# Side-chain changes in a nanobody modelled against an Actinokineospora single-stranded DNA-binding protein

The target, a single-stranded DNA-binding protein from Actinokineospora or possibly one domain of it, has the sequence: MYETTVTLVGKVVGEIAKRRYENDTRLTRFRLMSKERRYDPEADKWVDGHTMFVSVNCWRRLGENVAVSLSRGDYVVVTGRLYHREYESENQQRLSVELDAVSVGPDLSRCATTITSRLFDDQPLAAA

The binder is a nanobody (VHH) of 122 residues, which starts as: QVQLVESGGGSVQPGGSLRLSCVVSGYTDEDYSVGWFRQVPGKGLEWVSGIDGFDDSTYYADSVKGRFTISQDNAKNTVYLQMNSLKPEDTAMYYCAATLINIFTGIKDIYWGKGTQVTVSS

Backbone model:
Amino acid sequence: MYETTVTLVGKVVGEIAKRRYENDTRLTRFRLMSKERRYDPEADKWVDGHTMFVSVNCWRRLGENVAVSLSRGDYVVVTGRLYHREYESENQQRLSVELDAVSVGPDLSRCATTITSRLFDDQPLAAA
Amino acid sequence: QVQLVESGGGSVQPGGSLRLSCVVSGYTDEDYSVGWFRQVPGKGLEWVSGIDGFDDSTYYADSVKGRFTISQDNAKNTVYLQMNSLKPEDTAMYYCAATLINIFTGIKDIYWGKGTQVTVSS
Repeated sequence: MYETTVTLVGKVVGEIAKRRYENDTRLTRFRLMSKERRYDPEADKWVDGHTMFVSVNCWRRLGENVAVSLSRGDYVVVTGRLYHREYESENQQRLSVELDAVSVGPDLSRCATTITSRLFDDQPLAAA
Repeated sequence: QVQLVESGGGSVQPGGSLRLSCVVSGYTDEDYSVGWFRQVPGKGLEWVSGIDGFDDSTYYADSVKGRFTISQDNAKNTVYLQMNSLKPEDTAMYYCAATLINIFTGIKDIYWGKGTQVTVSS
């Protein structure tokens, strides 16, 4: 209850990192840069708005698919749960904007792509 | 460390063409945008053209629209300025500059090349 669910459109910046935890849980993590563009009717053109950097957490199967599908520089659409993570670094309190992704896909307004086989194949249904 | 290296300058007659190149290297955790600037000795620096590193949008000063084209080759980390229909008033030292933005902090830094001379005369 009270979770913030958002959709962000942006670019993968920096390297995509993989982590493996003791319980064999897998995480693929990347930095997302989202930059607003808004129409300025006075200038009759699109101008830059706010810029946002978010760390995207892609757990388990989603993370494995992201790791083999996306690269630095790719444009993506991500939906998920947005929150702040507080942590200490160099004796100072820091704040990281985090997104636990539910879904990640390429932004087809910026590219064309082909779908390769999923990490797991569809199971055939028994003959009905 | 970040380095910008311009090339492609030279002398040409009015109406001629030149292509300038700017190679950007030495960055690690940054995204970058590139602009071209020019300077006539004794005068201020004039912005000419730019390309936004985020969405590849291109921009031009009114004095060069329709004659100059900025483009990039990401595989070579190179930004080009194609200059057509050159005029004597285009004579200047041309500099590329890159704005790098740290992807974790959002802090911006600007780096400049050393310049390449363009001379347009009969």

Residues are numbered sequentially along each chain, not by an antibody scheme. All structures and outcomes described here are model predictions, untested by experiment.

The site lies mostly on β-strands of the target. These present the nonpolar Val13, Met33 and Phe53 alongside Lys11, Arg31, Lys35 and Tyr75, while adjoining loops supply Gly14, Glu15 and Arg72.

In the starting design, the binder's CDR1 reaches target Arg72 through Thr28 and target Lys11 through Asp31. CDR2 places Phe54 against target Met33 and its neighbours, between two salt-bridging aspartates. In CDR3, Ile101, Ile103 and Phe104 together cover target Val13, Arg31 and Phe53. Each variant is made from the best design so far, the current lead, and compared with it.

## CDR2 and the basic patch

The first variant puts isoleucine in place of Asp52 and glutamate in place of Asp55: a probable large impairment of binding. In the starting design, Asp52 forms a salt bridge with target Lys35, although it sits near the like-charged target Asp48. Asp55 pairs with target Arg37 and has a backbone hydrogen bond to target Arg110. Isoleucine removes one charge and glutamate extends the reach of the other, but the variant has no reliable docked position, and their effects cannot be separated.

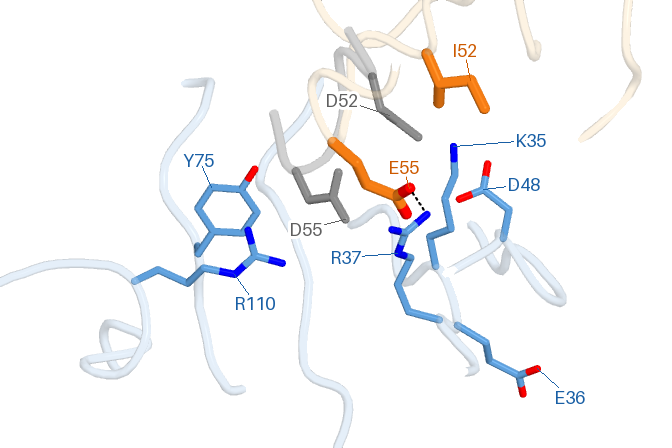
Ile52 and Glu55 near target Lys35, Arg37, Asp48 and Arg110, with old side chains gray, new ones orange and target residues blue. Throughout, dashed lines are the polar contacts of just the one model drawn; a bond that most other predictions lack is treated as absent in the text.

Once lysine is introduced in place of Asp55, the nanobody is predicted to become a far weaker binder. The model again cannot place it with confidence. A positive charge now occupies a position that faced target Arg37 and Arg110, so repulsion is a plausible cause. The starting design remains the current lead.

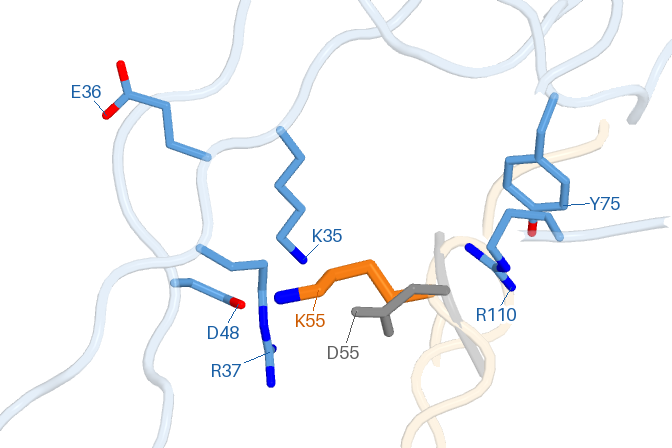
Lysine in place of Asp55, overlaid on the earlier pose near target Lys35, Arg37 and Arg110.

## The three loops across the strands

For methionine in place of Asp31 together with glycine in place of Ser57, the predicted call is enhanced binding. Asp31 gives up its salt bridge with target Lys11, and Ser57 its marginal contact with target Arg37. Neither new residue holds a consistent contact, and Asp55 loses its links to target Arg37 and Arg110.

The gains appear elsewhere in CDR1, where Glu30 lies against target Val13 and pairs with target Arg72, and Tyr32 rests on target Met33. The loop may be better seated, although neither change can be credited alone. Both are carried forward in the new lead.

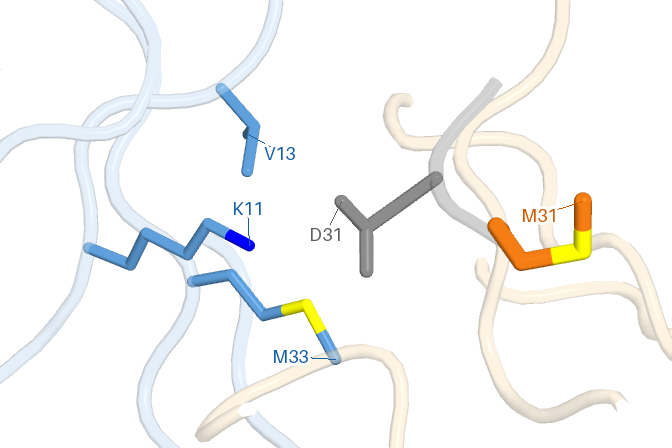
Methionine in place of Asp31, with target Lys11, Val13 and Met33.

Leucine in place of Gly53, combined with valine in place of Ile103, seems in the model to diminish affinity. Leu53 keeps the backbone hydrogen bond to target Lys11. Ile103, however, lies against target Val13, Arg31 and Phe53 and has a backbone hydrogen bond to that arginine, whereas Val103 only grazes target Leu95. Tyr32 also leaves target Met33. The loss of the CDR3 contacts is a reasonable explanation, but either change could have caused it, and neither is kept.

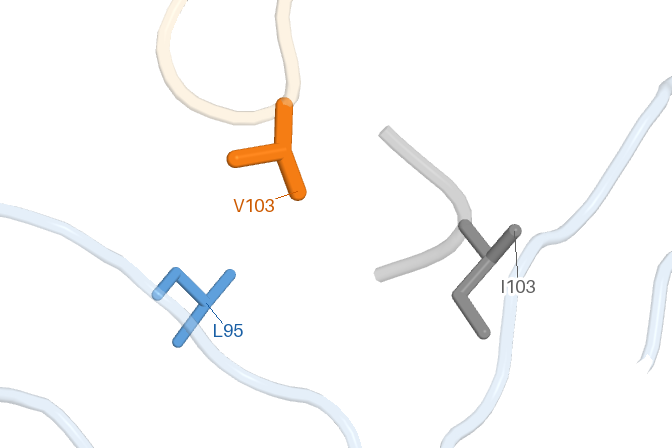
Valine in place of Ile103 beside target Leu95, with the old binder overlaid on the new pose.

When asparagine in place of Asp52 and arginine in place of Gly53 are introduced into the current lead, predicted binding is greatly weakened. No dependable pose remains to show what becomes of the salt bridge to target Lys35 or the backbone bond to target Lys11. The pair removes a negative charge and adds a bulky positive one beside a basic surface, but this variant alone cannot show which matters.

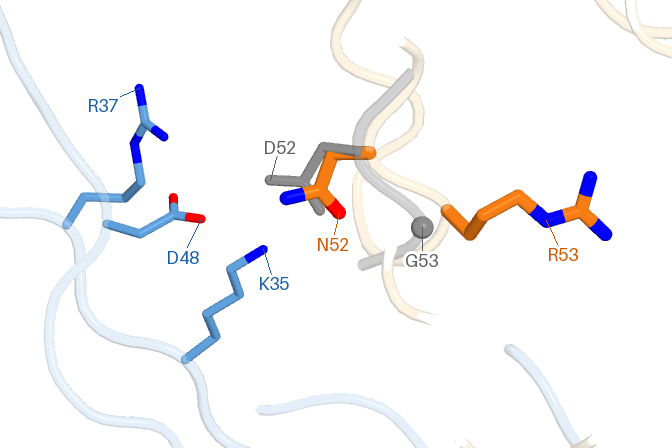
Asn52 and Arg53 overlaid on the earlier pose, near target Lys35, Arg37 and Asp48.

Applied on its own, arginine in place of Gly53 is predicted to be about neutral for binding. The hydrogen bond to target Lys11 survives, as it does with leucine, presumably because it uses the binder's main chain. The preceding loss therefore seems to require Asn52, either alone or in combination with the arginine. The current lead retains Gly53.

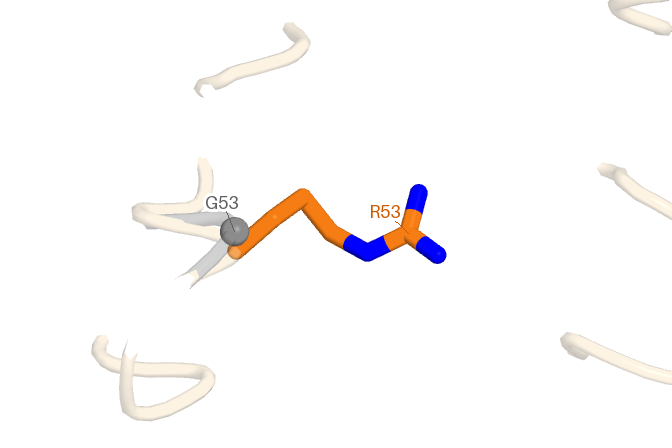
Arginine in place of Gly53, with no target residue near enough to be drawn.

Leucine in place of Tyr32, with valine in place of Asp55: a probable severe impairment. In the current lead, the Tyr32 ring lies on target Met33 and Lys35, while Asp55 only brushes target Tyr75 and Arg110. The variant has no convincing placement. Losing a broad aromatic surface could be responsible, but so could putting a branched, nonpolar residue in the CDR2 loop.

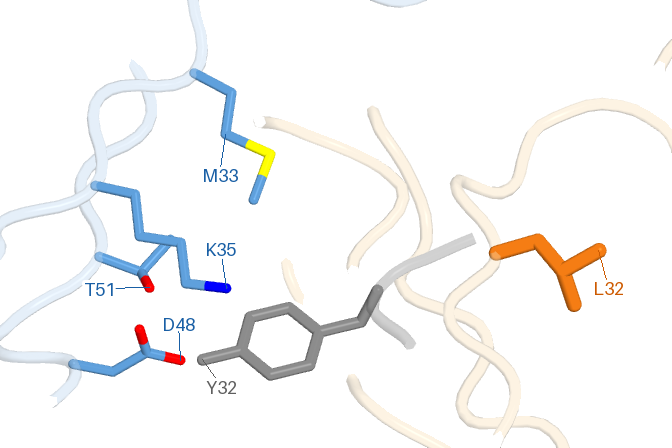
Leucine in place of Tyr32, overlaid on the earlier pose near target Met33, Lys35, Asp48 and Thr51.

Once glycine takes the place of Glu30, the nanobody is expected to bind more weakly. Glutamate does two jobs in this pose, packing against target Val13 and forming a salt bridge with target Arg72. Glycine does neither and may also loosen the loop. A new salt bridge between binder Asp56 and target Lys11 evidently fails to compensate, and Glu30 stays.

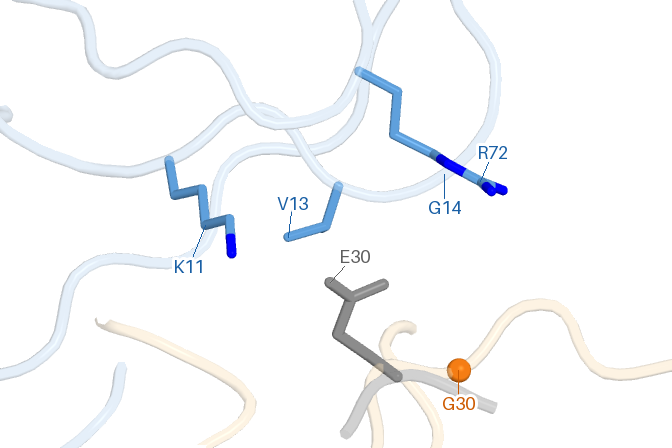
Glycine in place of Glu30, with target Lys11, Val13, Gly14 and Arg72.

## CDR1 and CDR2 around target Met33

With serine in place of Asp52, the prediction is for enhanced binding. Serine makes no lasting contact, so both the salt bridge with target Lys35 and the close approach to target Asp48 disappear. The binder shifts: Met31 settles on target Met33 and Phe53, and Asp55 gains a backbone hydrogen bond to target Tyr75. Meanwhile, Glu30 leaves target Val13 and Arg72, and Tyr32 leaves target Met33.

Relief of repulsion may contribute, but isoleucine and asparagine also remove the charge, and both appear in paired variants that fare badly. The small size of serine may therefore matter too. This variant becomes the current lead.

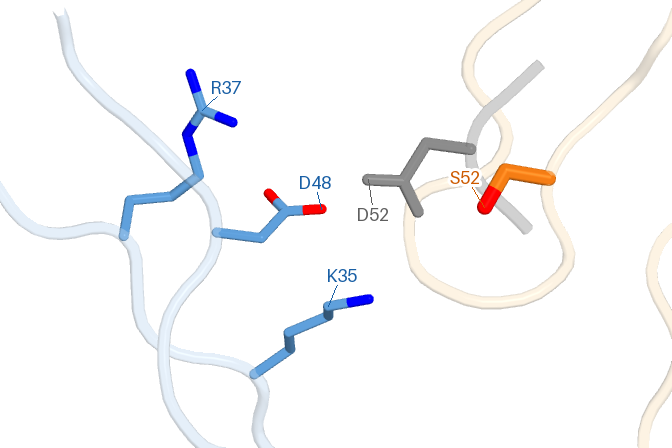
Serine in place of Asp52, with target Lys35, Arg37 and Asp48.

Leucine in place of Met31 appears to diminish predicted affinity sharply. Methionine now touches target Val13, Met33 and Phe53, whereas leucine maintains no contact. Binder Ile101 gains contact with target Phe53, but the framework residues Asn74 and Asn77 lose their hydrogen bonds to target Arg72. Since both side chains are hydrophobic, shape is the likelier explanation: the flexible, unbranched methionine may fit a surface that the forked leucine cannot.

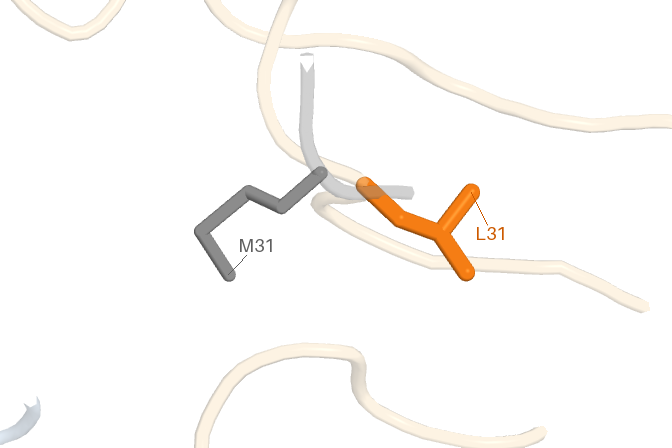
Leucine in place of Met31, with the old binder overlaid on the new pose and no target residue near enough to be drawn.

When glutamate is introduced in place of Asp56, modelled binding is much weakened. Aspartate forms a salt bridge with target Lys11 and a hydrogen bond with target Tyr75, while glutamate merely skims the tyrosine. The pose moves, restoring the Glu30 contacts with target Val13 and Arg72 and placing Tyr32 on target Lys35. In exchange, Met31 leaves target Met33 and Phe53, and Asp55 loses its bond to target Tyr75. The charge is unchanged, which suggests that one extra methylene puts the carboxylate out of position.

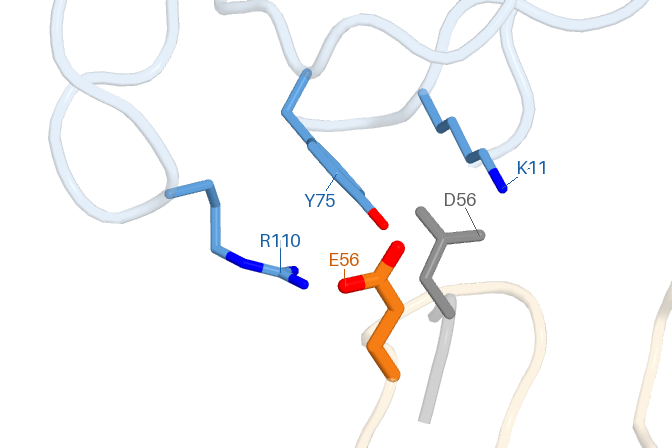
Glutamate in place of Asp56, with target Lys11, Tyr75 and Arg110.

Applied to the current lead, glutamate in place of Phe54 is predicted to be highly detrimental to binding. The phenyl ring lies on target Met33 and Lys35, and without it no trustworthy pose emerges. Although a carboxylate might pair with the lysine, it is probably a poor substitute for a nonpolar ring against methionine. The lead is unchanged.

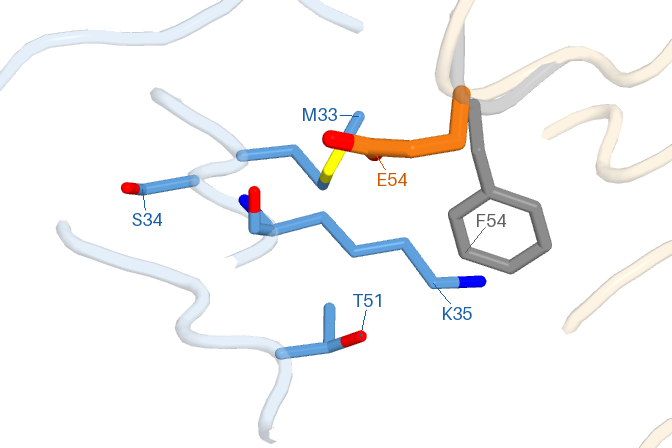
Glutamate in place of Phe54, overlaid on the earlier pose near target Met33, Ser34, Lys35 and Thr51.

## CDR3 and the aromatic contacts

Threonine in place of Ile103: a probable improvement in binding. Threonine retains the backbone hydrogen bond to target Arg31 and the contact with target Phe53. It gives up packing on target Val13 and Arg31 but adds a second hydrogen bond to the arginine. Valine, tried earlier alongside another change, has a similar shape without the hydroxyl, so the polar group plausibly supplies the advantage.

Elsewhere, binder Tyr27 comes to rest on target Gly14, Glu15 and Arg72. Met31 loses contact with target Phe53, Phe54 stops packing on target Lys35, and Asp55 loses its bond to target Tyr75. Thr103 is carried forward in the new lead.

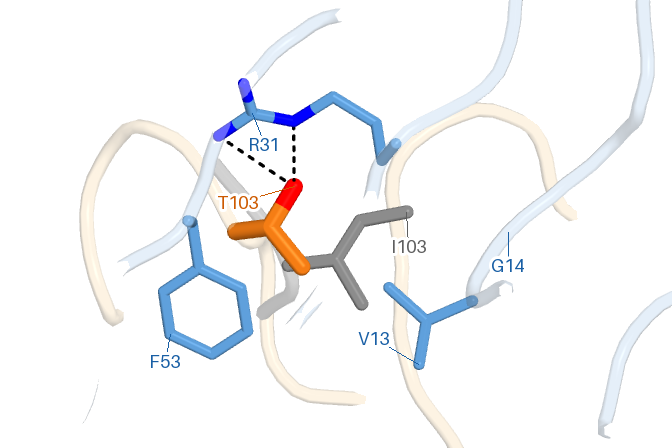
Threonine in place of Ile103, with target Val13, Gly14, Arg31 and Phe53.

Once tyrosine is introduced in place of Phe54 and glycine in place of Asp55, the nanobody becomes, by prediction, a far weaker binder. In the current lead, Phe54 covers target Met33 and has a backbone hydrogen bond to target Lys35, while Asp55 is only lightly in touch with target Lys35 and Tyr75. The variant cannot be docked reliably. The added hydroxyl may fit poorly, or glycine may make the loop too flexible; the contacts do not distinguish the two.

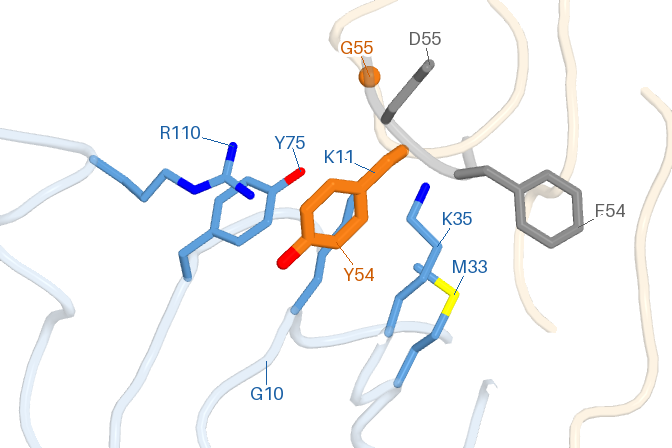
Tyr54 and Gly55 overlaid on the earlier pose, near target Lys11, Met33, Lys35 and Tyr75.

For arginine in place of Tyr27 with valine in place of Phe54, the predicted call is greatly reduced binding. Two rings are removed at once, one from target Gly14, Glu15 and Arg72 and the other from target Met33, and no credible pose results. Arg27 could be repelled by target Arg72, and valine may be too short to cover the methionine, but neither effect is isolated.

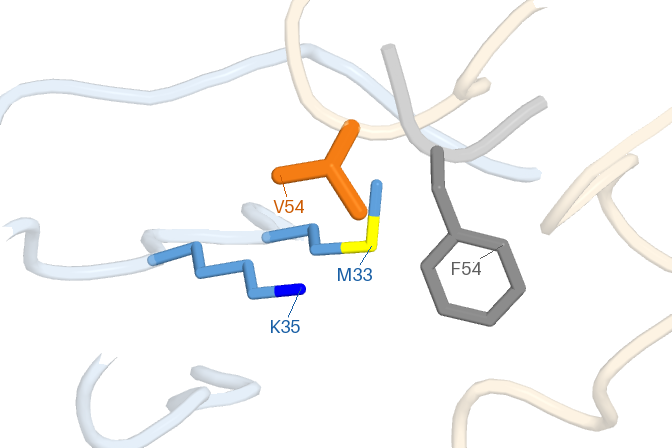
Valine in place of Phe54, with target Met33 and Lys35.

## The assembled interface

The best design overall carries Met31, Ser52, Gly57 and Thr103. Its interface is modelled with confidence, and it is predicted to bind far better than the starting design.

Its sequence is: QVQLVESGGGSVQPGGSLRLSCVVSGYTDEMYSVGWFRQVPGKGLEWVSGISGFDDGTYYADSVKGRFTISQDNAKNTVYLQMNSLKPEDTAMYYCAATLINTFTGIKDIYWGKGTQVTVSS

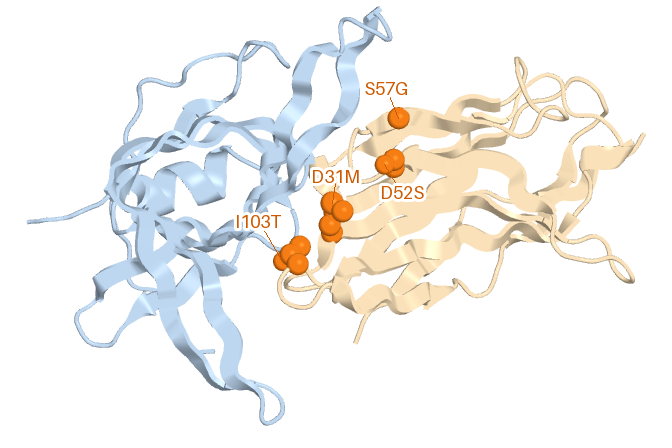
The whole final complex, with the target pale blue, the binder pale orange and the side chains that differ from the start as orange spheres.

The predictions favor a nonpolar centre, with a flexible methionine at binder position 31 on target Val13 and Met33, and phenylalanine at position 54 on that same methionine. Around it they favor precisely placed polar groups: the short carboxylate of Asp56 for target Lys11 and Tyr75, and the hydroxyl of Thr103 for target Arg31, against which binder Phe104 also packs.

At the target's loops, the favored arrangement surrounds Arg72 with the binder's Tyr27 and Tyr32 rings and its framework amides Asn74 and Asn77. Binder Thr28 and Glu30 pair backbone to backbone with target Glu15 and Gly14, respectively. A small, neutral serine is preferred at binder position 52, while position 53 bonds through its main chain and tolerates arginine.

The predictions argue against leucine at binder position 31, glutamate at 54 or 56, lysine at 55 and, in the earlier pose where it is tried, glycine at 30. Every variant that replaces an interface aromatic or Asp55 also fares badly, though most carry a second change. Despite the many basic residues on this target, the models favor close fit over simply accumulating salt bridges.